Target, a zinc ribbon domain-containing protein from the Asgard group: MDCPVCGRPIIENGEYCKYHDEANSNLYSSYEEWKKALPISWIEYLIEVEERKETGKWVKELIEYFRTIKSL

Starting binder, a nanobody (VHH): QVQLQESGGGLVQPGGSLRLSCAASGDDASKYIMGWYRQAPGHQRELVAVKSAKYYIYYTESVKGRFTISRDNARKMVYLQMNSLKPEDTAVYYCNAGRFSLSSYDHRLFEYWGQGTQVTVSS

Structure prediction before any mutation:
Amino acid sequence: MDCPVCGRPIIENGEYCKYHDEANSNLYSSYEEWKKALPISWIEYLIEVEERKETGKWVKELIEYFRTIKSL
Amino acid sequence: QVQLQESGGGLVQPGGSLRLSCAASGDDASKYIMGWYRQAPGHQRELVAVKSAKYYIYYTESVKGRFTISRDNARKMVYLQMNSLKPEDTAVYYCNAGRFSLSSYDHRLFEYWGQGTQVTVSS
């Protein structure tokens, strides 16, 4: 099976390649830390993360993929 | 790495207005969600308002419609316009700047604080 974001092979028992799987894990883990400090929704969080220049390309690709499958 | 300096506090009568300013130095302010907290004697510090460089904005319920946060990213400034002030707004107001990391090892919010400016609302 190929990664739905980039077409690389998916990890064993996973949804994404190793790069987008790590990006996905980081994105969710970071959101838990953001929620401790700010009253911020998932959608607001994704907008803030995507706009930042220091956010890595795999995270940005994953966020764009989420918008594609959710028609956001 | 960010230094924050507040100004604009003072003594004002109920119904009056004040504008707080916070100057940031030492880093690119656009990386930070910036805003204001306040602490009255005997109370915990509470979030008042925060604003990211572009999209995110939040106000605590007790100040909605009376306070306005704004930013001038080019001048590295954040402002709090406080209108219709009430005695319960009396507190030390602190500027805050927070930055989030997305590394695989460190997802923490890094925060910096100013020294605070006193706002007193009294007749």

The site lay on a mostly helical face of the target. The nanobody's CDR2 covered the target's L38–I40 loop and the nearby helix bearing E44, I47 and E48. CDR1 reached target R52, and CDR3 met target W34, N26, S29 and S30.

All structures and binding changes here came from computer prediction, and none was measured. Residues are numbered sequentially along each chain, without an antibody numbering scheme. Mutations are always in the nanobody, and the parent sequence is the best design up to that point.

## Variant 1: K31Y, Y56I, H107R

K31 made a backbone hydrogen bond to target R52, and H107 hydrogen-bonded to target N26. Y56 lay against target L38, I40, E44 and E48, with hydrogen bonds to P39's backbone and E48. The variant was predicted to perform far worse than the parent sequence. No reliable pose emerged. Isoleucine lacks tyrosine's ring and hydroxyl, a plausible cause, though the other mutations may have contributed.

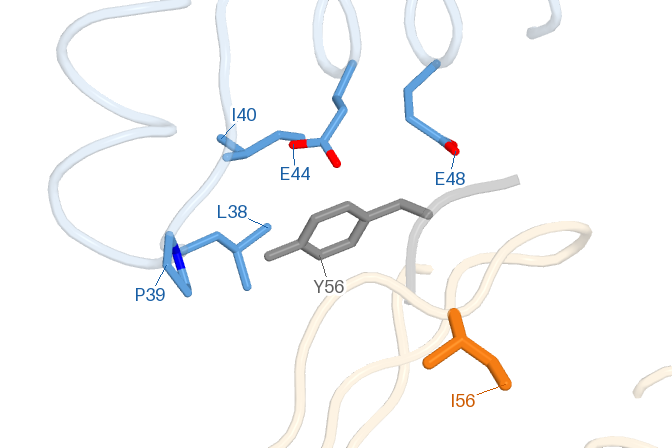
Y56I laid onto the parent's pose, with the old side chain gray, the new one orange, and target L38, P39, I40, E44 and E48 blue. Throughout, dashed lines are the polar contacts of just the one model drawn; a bond that most other predictions lack is treated as absent in the text.

## Variant 2: K31N, Y56H, H107Q

The same three positions, facing target R52, the L38–I40 loop and N26, received polar replacements. The binder was expected to bind much less tightly, and again could not be placed with confidence. Histidine keeps a ring at 56, but perhaps one too small and polar for that partly hydrophobic surface.

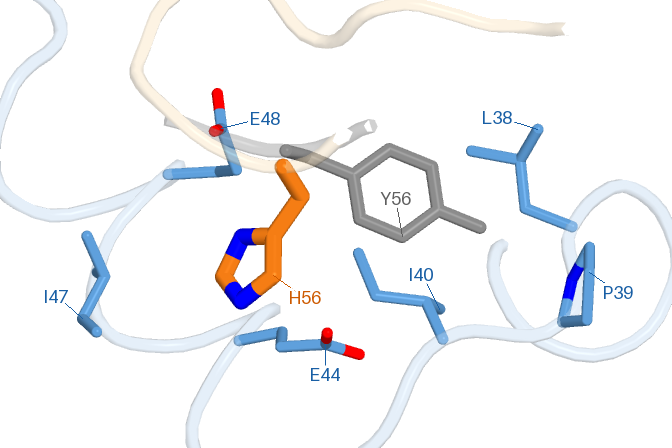
Y56H laid onto the parent's pose, near target L38, P39, I40, E44, I47 and E48.

## Variant 3: K31W, F100I, S104N

Alongside K31 and its bond to target R52, this changed F100, which rested on target W34, and S104, which grazed target E22 and N26. The predicted interaction was undermined. W31 added contact with target R52 and K53, I100 touched W34 and R52, and N104 found no lasting partner. The extra contacts did not help, possibly because an aromatic ring suits target W34 better than isoleucine does.

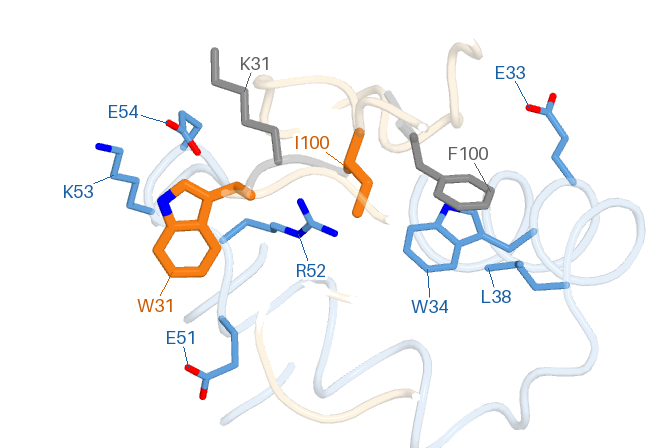
F100I and K31W near target W34, L38, R52 and K53.

## Variant 4: V50I, Y55R, Y56L

All three sat in CDR2: V50 against target L38, Y55 against target I47 and E51, and Y56 between the target's loop and helix. Modelled binding was far weaker than the parent's, with no dependable pose. Removing two adjacent tyrosines probably cost much of the surface that seated CDR2.

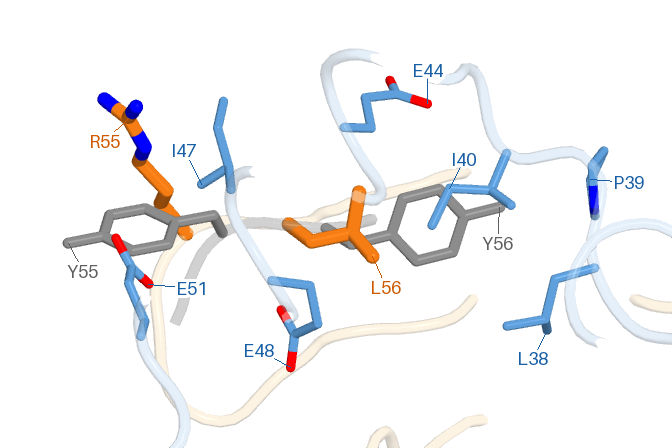
Y56L and Y55R near target L38, P39, I40, I47, E48 and E51.

## Variant 5: Y56L, S103Y, S104H

Y56 was replaced together with two CDR3 serines, S103 with no stable contact and S104 at the edge of target E22 and N26. The variant was predicted to perform far worse. Its pose was uncertain too, so the loss of Y56 could not be separated from possible crowding by the two new rings.

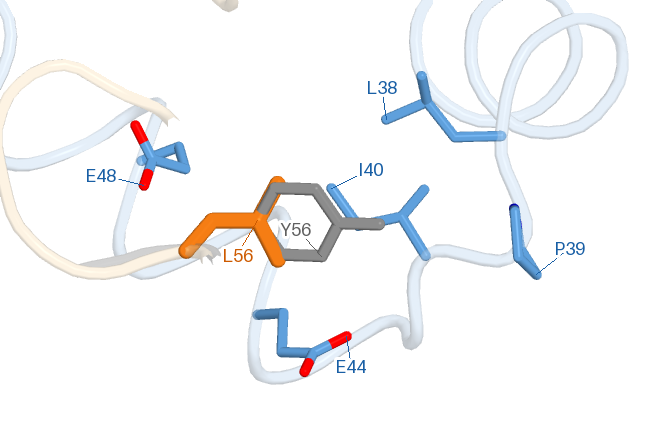
Y56L beside target L38, P39, I40, E44 and E48.

## Variant 6: S103G, S104D, Y105S

These neighbors in CDR3 had contributed little, with only S104 brushing target E22 and N26. With the three mutations, the binder was expected to bind much more tightly, and this became the parent sequence. All three new residues lightly touched target N26, G103 also reached V59, and the binder's L102 gained contact with target T55. Such modest contacts hardly explain the gain. A flexible glycine and the removal of a bulky tyrosine may have let the loop settle against the target.

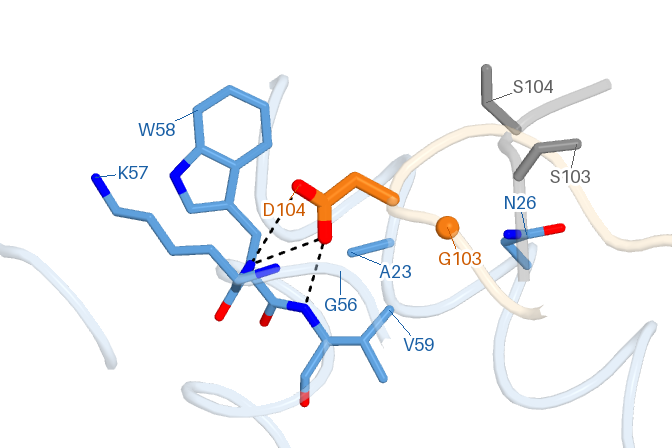
S104D and S103G, with the old binder laid onto the new pose, near target N26, G56, K57, W58 and V59.

## Variant 7: K31D, I57L, G98I

K31 held its backbone bond to target R52, while I57 and G98 had no persistent contacts. The predicted interaction was strengthened, and all three mutations were carried forward. D31 kept the bond, L57 stayed off the target, and I98 reached target L38. The binder's Y37 also bonded to the backbone of target A37, and its L109 met target E33. Added hydrophobic cover over L38 and an acid near R52 were both plausible contributors.

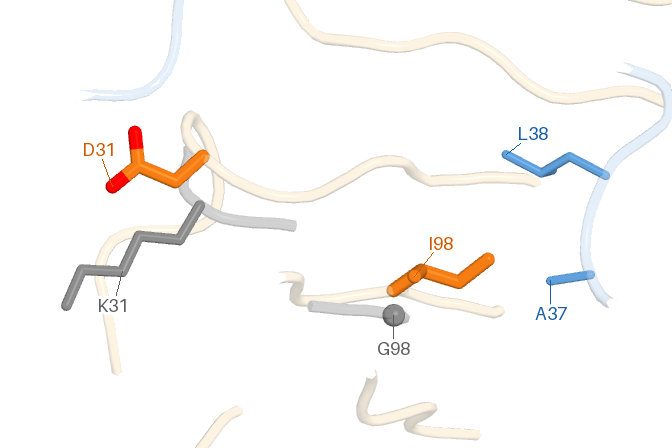
K31D and G98I, with target A37 and L38.

## Variant 8: Y55H, R99A, L102Q

Y55 leaned on target I47 and E51, and R99 formed a salt bridge with target E54. L102 now nestled among target N26, L27, V49, T55 and V59, its backbone bonded to that of G56. Modelled binding was weaker than the parent's. H55 hydrogen-bonded to target E48 and E51, and Q102 to target S30 and Y45, but R99's salt bridge vanished, as did one between binder K54 and target E51. The new bonds may not have repaid those losses and the burial of an amide in a largely hydrophobic pocket.

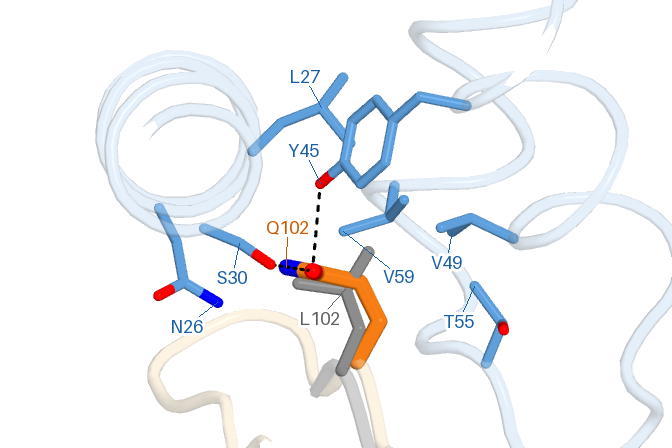
L102Q among target N26, L27, S30, Y45, V49, T55 and V59.

## Variant 9: Y55Q, Y56H, D104E

Both CDR2 tyrosines, which covered target residues from L38 to E51, were changed along with D104. In this parent, D104 lay against target G56 and W58 and hydrogen-bonded to the backbone of K57, W58 and V59. The variant was predicted to perform far worse. Q55 only skimmed the target, H56 kept just target P39 and I40, and E104 lost the V59 bond. Binder V50 and I98 also left target L38, suggesting that the whole hydrophobic patch had loosened.

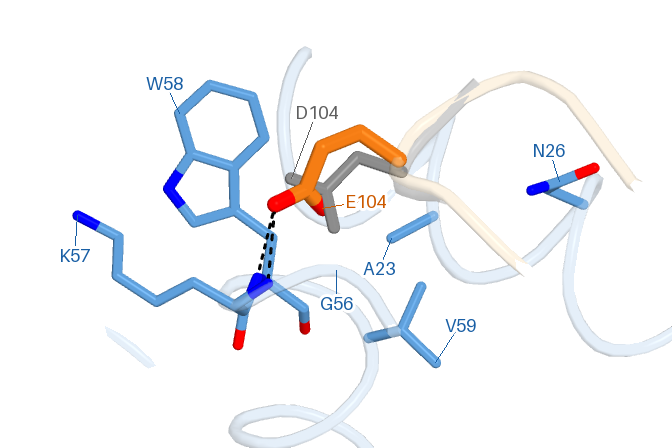
D104E beside target G56, K57, W58 and V59.

## Variant 10: Y58G, F100Y, D104E

Y58 rested on target P39, F100 on target W34 and R52, and D104 on the target's K57–V59 backbone. The binder was expected to bind less tightly. Y100 added hydrogen bonds to target E48 and R52, but G58 lost contact and E104 again missed target V59. Aspartate's shorter reach probably suited this run of backbone NH groups better, though uncovering P39 could also explain the decline.

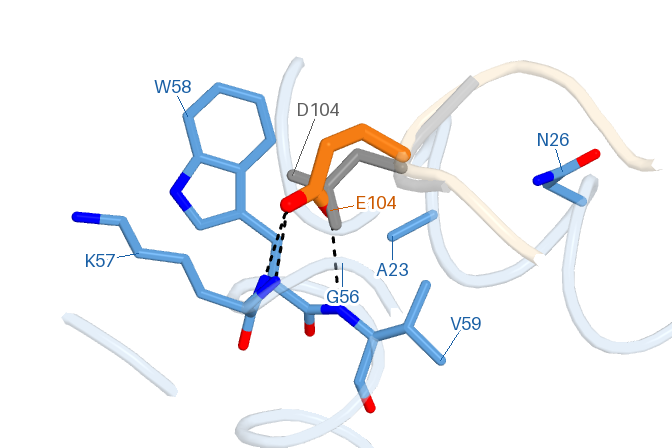
D104E near target N26, G56, K57, W58 and V59.

## Variant 11: S101T, L102Y, G103P

S101 grazed target E54, L102 filled the pocket by target L27, V49 and V59, and G103 made a backbone hydrogen bond to target N26. The predicted interaction was severely undermined. T101 brushed target S30, Y102 moved out to target E54 and T55, and P103 took over much of the pocket without the N26 bond. Tyrosine may have been too large, and proline, rigid and lacking a backbone NH, likely reshaped the loop.

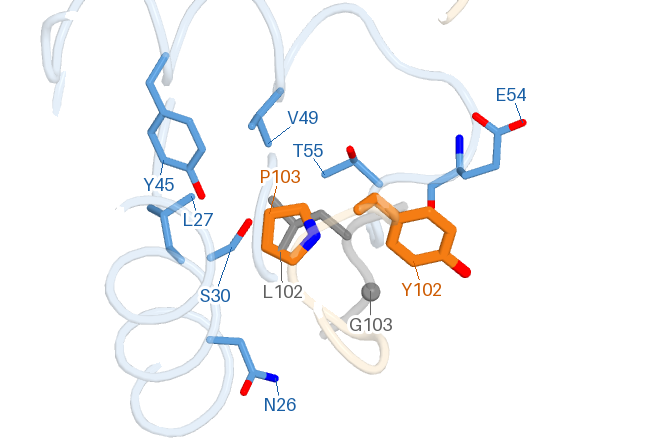
L102Y and G103P near target N26, L27, V49, E54 and T55.

## Variant 12: A29I, R108Y, F110Y

Of these three, only R108 touched the target, and only faintly, at E33. Modelled binding was stronger, making this the new parent sequence. I29 and Y110 made no stable contacts, and Y108 stayed marginal. Elsewhere, binder H107 gained a hydrogen bond to target S29 and binder L109 reached target A37. The benefit may have been indirect, through loop shape.

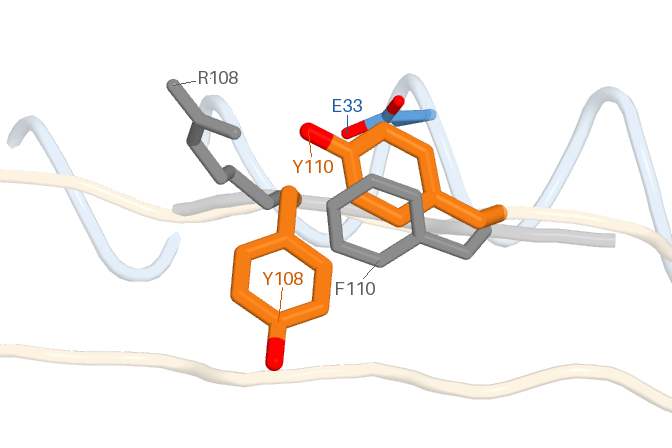
R108Y and F110Y, with target E33.

## Variant 13: D31K, L102I, G103S

D31 touched and hydrogen-bonded to target R52, though it also sat near the like-charged E54. L102 occupied its pocket and G103 bonded to target N26. The variant was predicted to perform worse than the parent. I102 and S103 preserved their predecessors' contacts, while K31 kept only the backbone bond, and binder H107 lost its bonds to target S29 and E33. Even conservative changes may have shifted CDR3, or lysine may have suited target R52 less well.

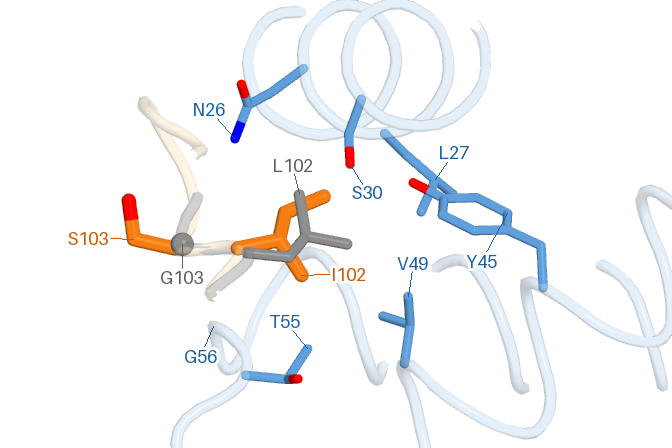
L102I and G103S near target N26, L27, V49, T55 and G56.

## Variant 14: D31K, S105G, H107F

D31 faced target R52, S105 touched target E22, and H107 hydrogen-bonded to target S29 and E33. The binder was expected to bind much less tightly. K31 retained its backbone bond, G105 made only glancing contact, and F107 covered histidine's site but could not hydrogen-bond there. Binder G103 and D106 also lost their bonds to target N26, so this polar patch seemed to come apart as a unit.

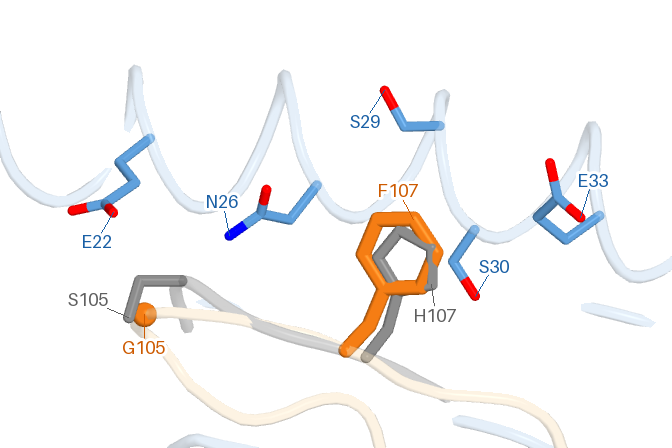
H107F and S105G near target E22, N26, S29, S30 and E33.

## Variant 15: F100I, S105Y, L109D

F100 lay against target W34 and R52, S105 against target E22, and L109 against target E33, W34 and A37. The predicted interaction was greatly weakened. Y105 added target W58, but I100 kept only W34, and D109 traded its packing for a position near the negative E33. Charge repulsion and thinner cover over target W34 were likely causes.

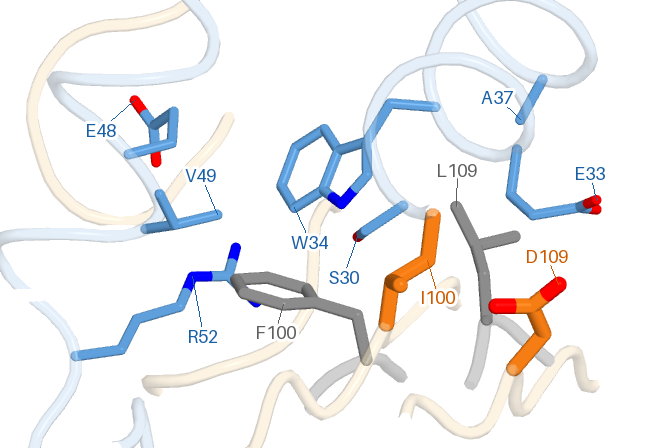
F100I and L109D near target E33, W34, A37 and R52.

## Variant 16: Y55R, D106Q, H107Y

Y55 contacted target I47 and E51, D106 bonded through its backbone to target N26, and H107 bonded to target S29 and E33. Modelled binding was weaker than the parent's. R55 formed a salt bridge with target E51 and Q106 kept the backbone bond, but Y107 made neither of histidine's bonds. Binder L109 also slipped off target E33 and A37. The larger ring at 107 may have cost more than the salt bridge returned.

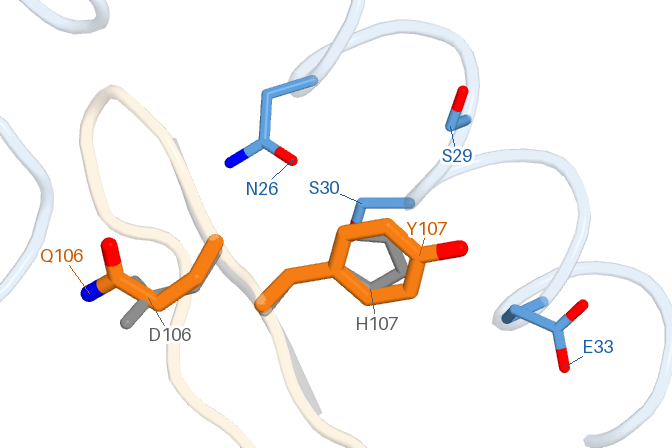
H107Y and D106Q near target N26, S29, S30 and E33.

## Variant 17: D28G, D31G, L109K

D28 had no lasting contact, D31 met target R52, and L109 rested on target E33, W34 and A37. The variant was predicted to perform on par with the parent sequence, which was retained. G28 and K109 were off the target, and G31 only brushed R52. Binder Y55 and F100 picked up target E48 and E33, respectively, while several other contacts faded. Apparently the contacts at 31 and 109 were dispensable, or a more positive binder compensated on this glutamate-rich surface.

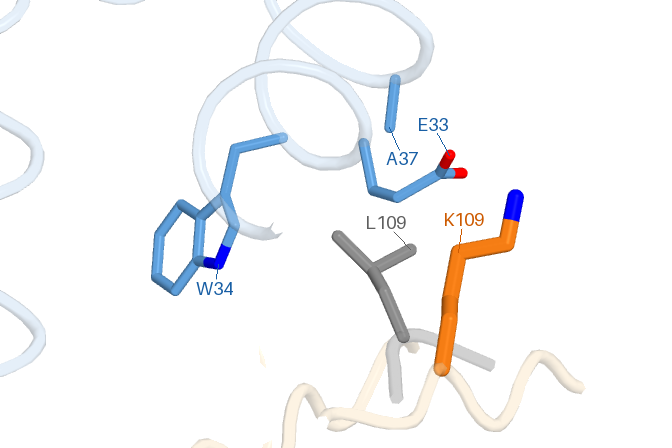
L109K near target E33, W34 and A37.

## Variant 18: Y56H, F100Y, D106I

Y56 spanned target L38 to E48, F100 met target W34 and R52, and D106 bonded to target N26. The binder was expected to bind less tightly. Y100 and I106 kept those contacts, but H56 held only target P39 and I40, and binder V50 and I98 lost target L38. As in variant 9, the smaller ring seemed to loosen its surroundings.

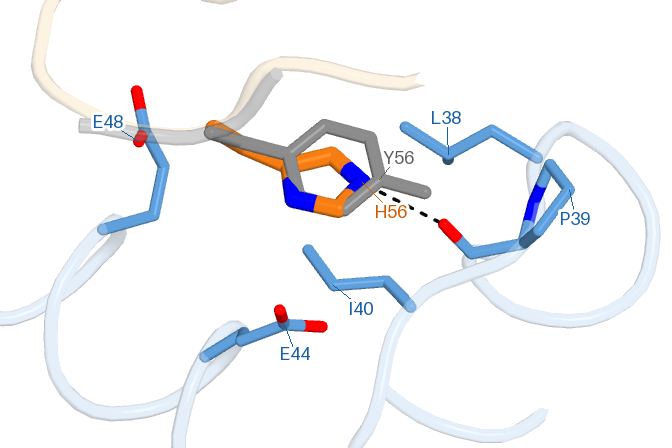
Y56H beside target L38, P39, I40, E44 and E48.

## Variant 19: V50A, Y56H, G103S

V50 and Y56 both pressed on target L38, and G103 bonded to target N26. The predicted interaction was badly undermined. S103 kept its bond, and H56 retained most of tyrosine's partners, adding a hydrogen bond to target E44. However, A50 scarcely reached target L38, binder I98 left it, and binder L47 left target P39. Shrinking two side chains probably left this patch underfilled.

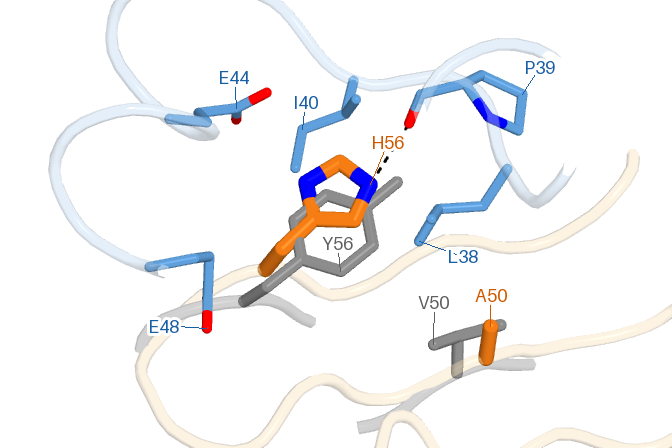
Y56H and V50A near target L38, P39, I40, E44 and E48.

## What the predictions favor

The best design overall was variant 12, which combined its own mutations with those of variants 6 and 7. It had a confidently modelled interface and was predicted to bind far better than the start.

Final sequence: QVQLQESGGGLVQPGGSLRLSCAASGDDISDYIMGWYRQAPGHQRELVAVKSAKYYLYYTESVKGRFTISRDNARKMVYLQMNSLKPEDTAVYYCNAIRFSLGDSDHYLYEYWGQGTQVTVSS

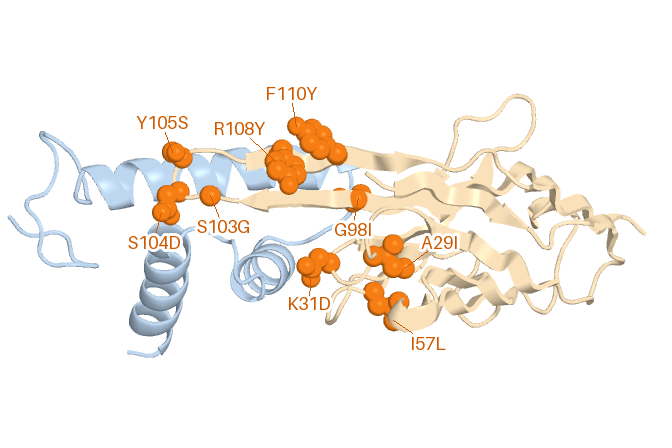
The final complex, with the target pale blue, the binder pale orange, and side chains that differ from the start as orange spheres.

Since mutations always came in threes, preferences at single positions remain inferences. The predictions favor broad hydrophobic cover over target W34 and the L38–I40 loop, supplied by binder I33, L47, V50, Y56, Y58, I98 and F100. Tyrosine at 56 had the most support, as all seven variants replacing it fared worse. The neighboring Y55 and the phenylalanine at 100 were never bettered either.

In CDR3, the predictions favor a leucine at 102 for the pocket formed by target L27, V49 and V59, followed by small residues: glycine at 103, aspartate at 104 to meet the target's K57–V59 backbone, and serine at 105. Histidine at 107 suited the polar patch at target S29 and E33, while positions 31 and 109 looked more forgiving.

The modelled results argue against shrinking the side chains around target L38, putting bulky or rigid residues at 102–103, replacing H107 with a larger ring, or placing an acid beside target E33. Extra hydrogen bonds or salt bridges did not rescue variants that disturbed the fit elsewhere.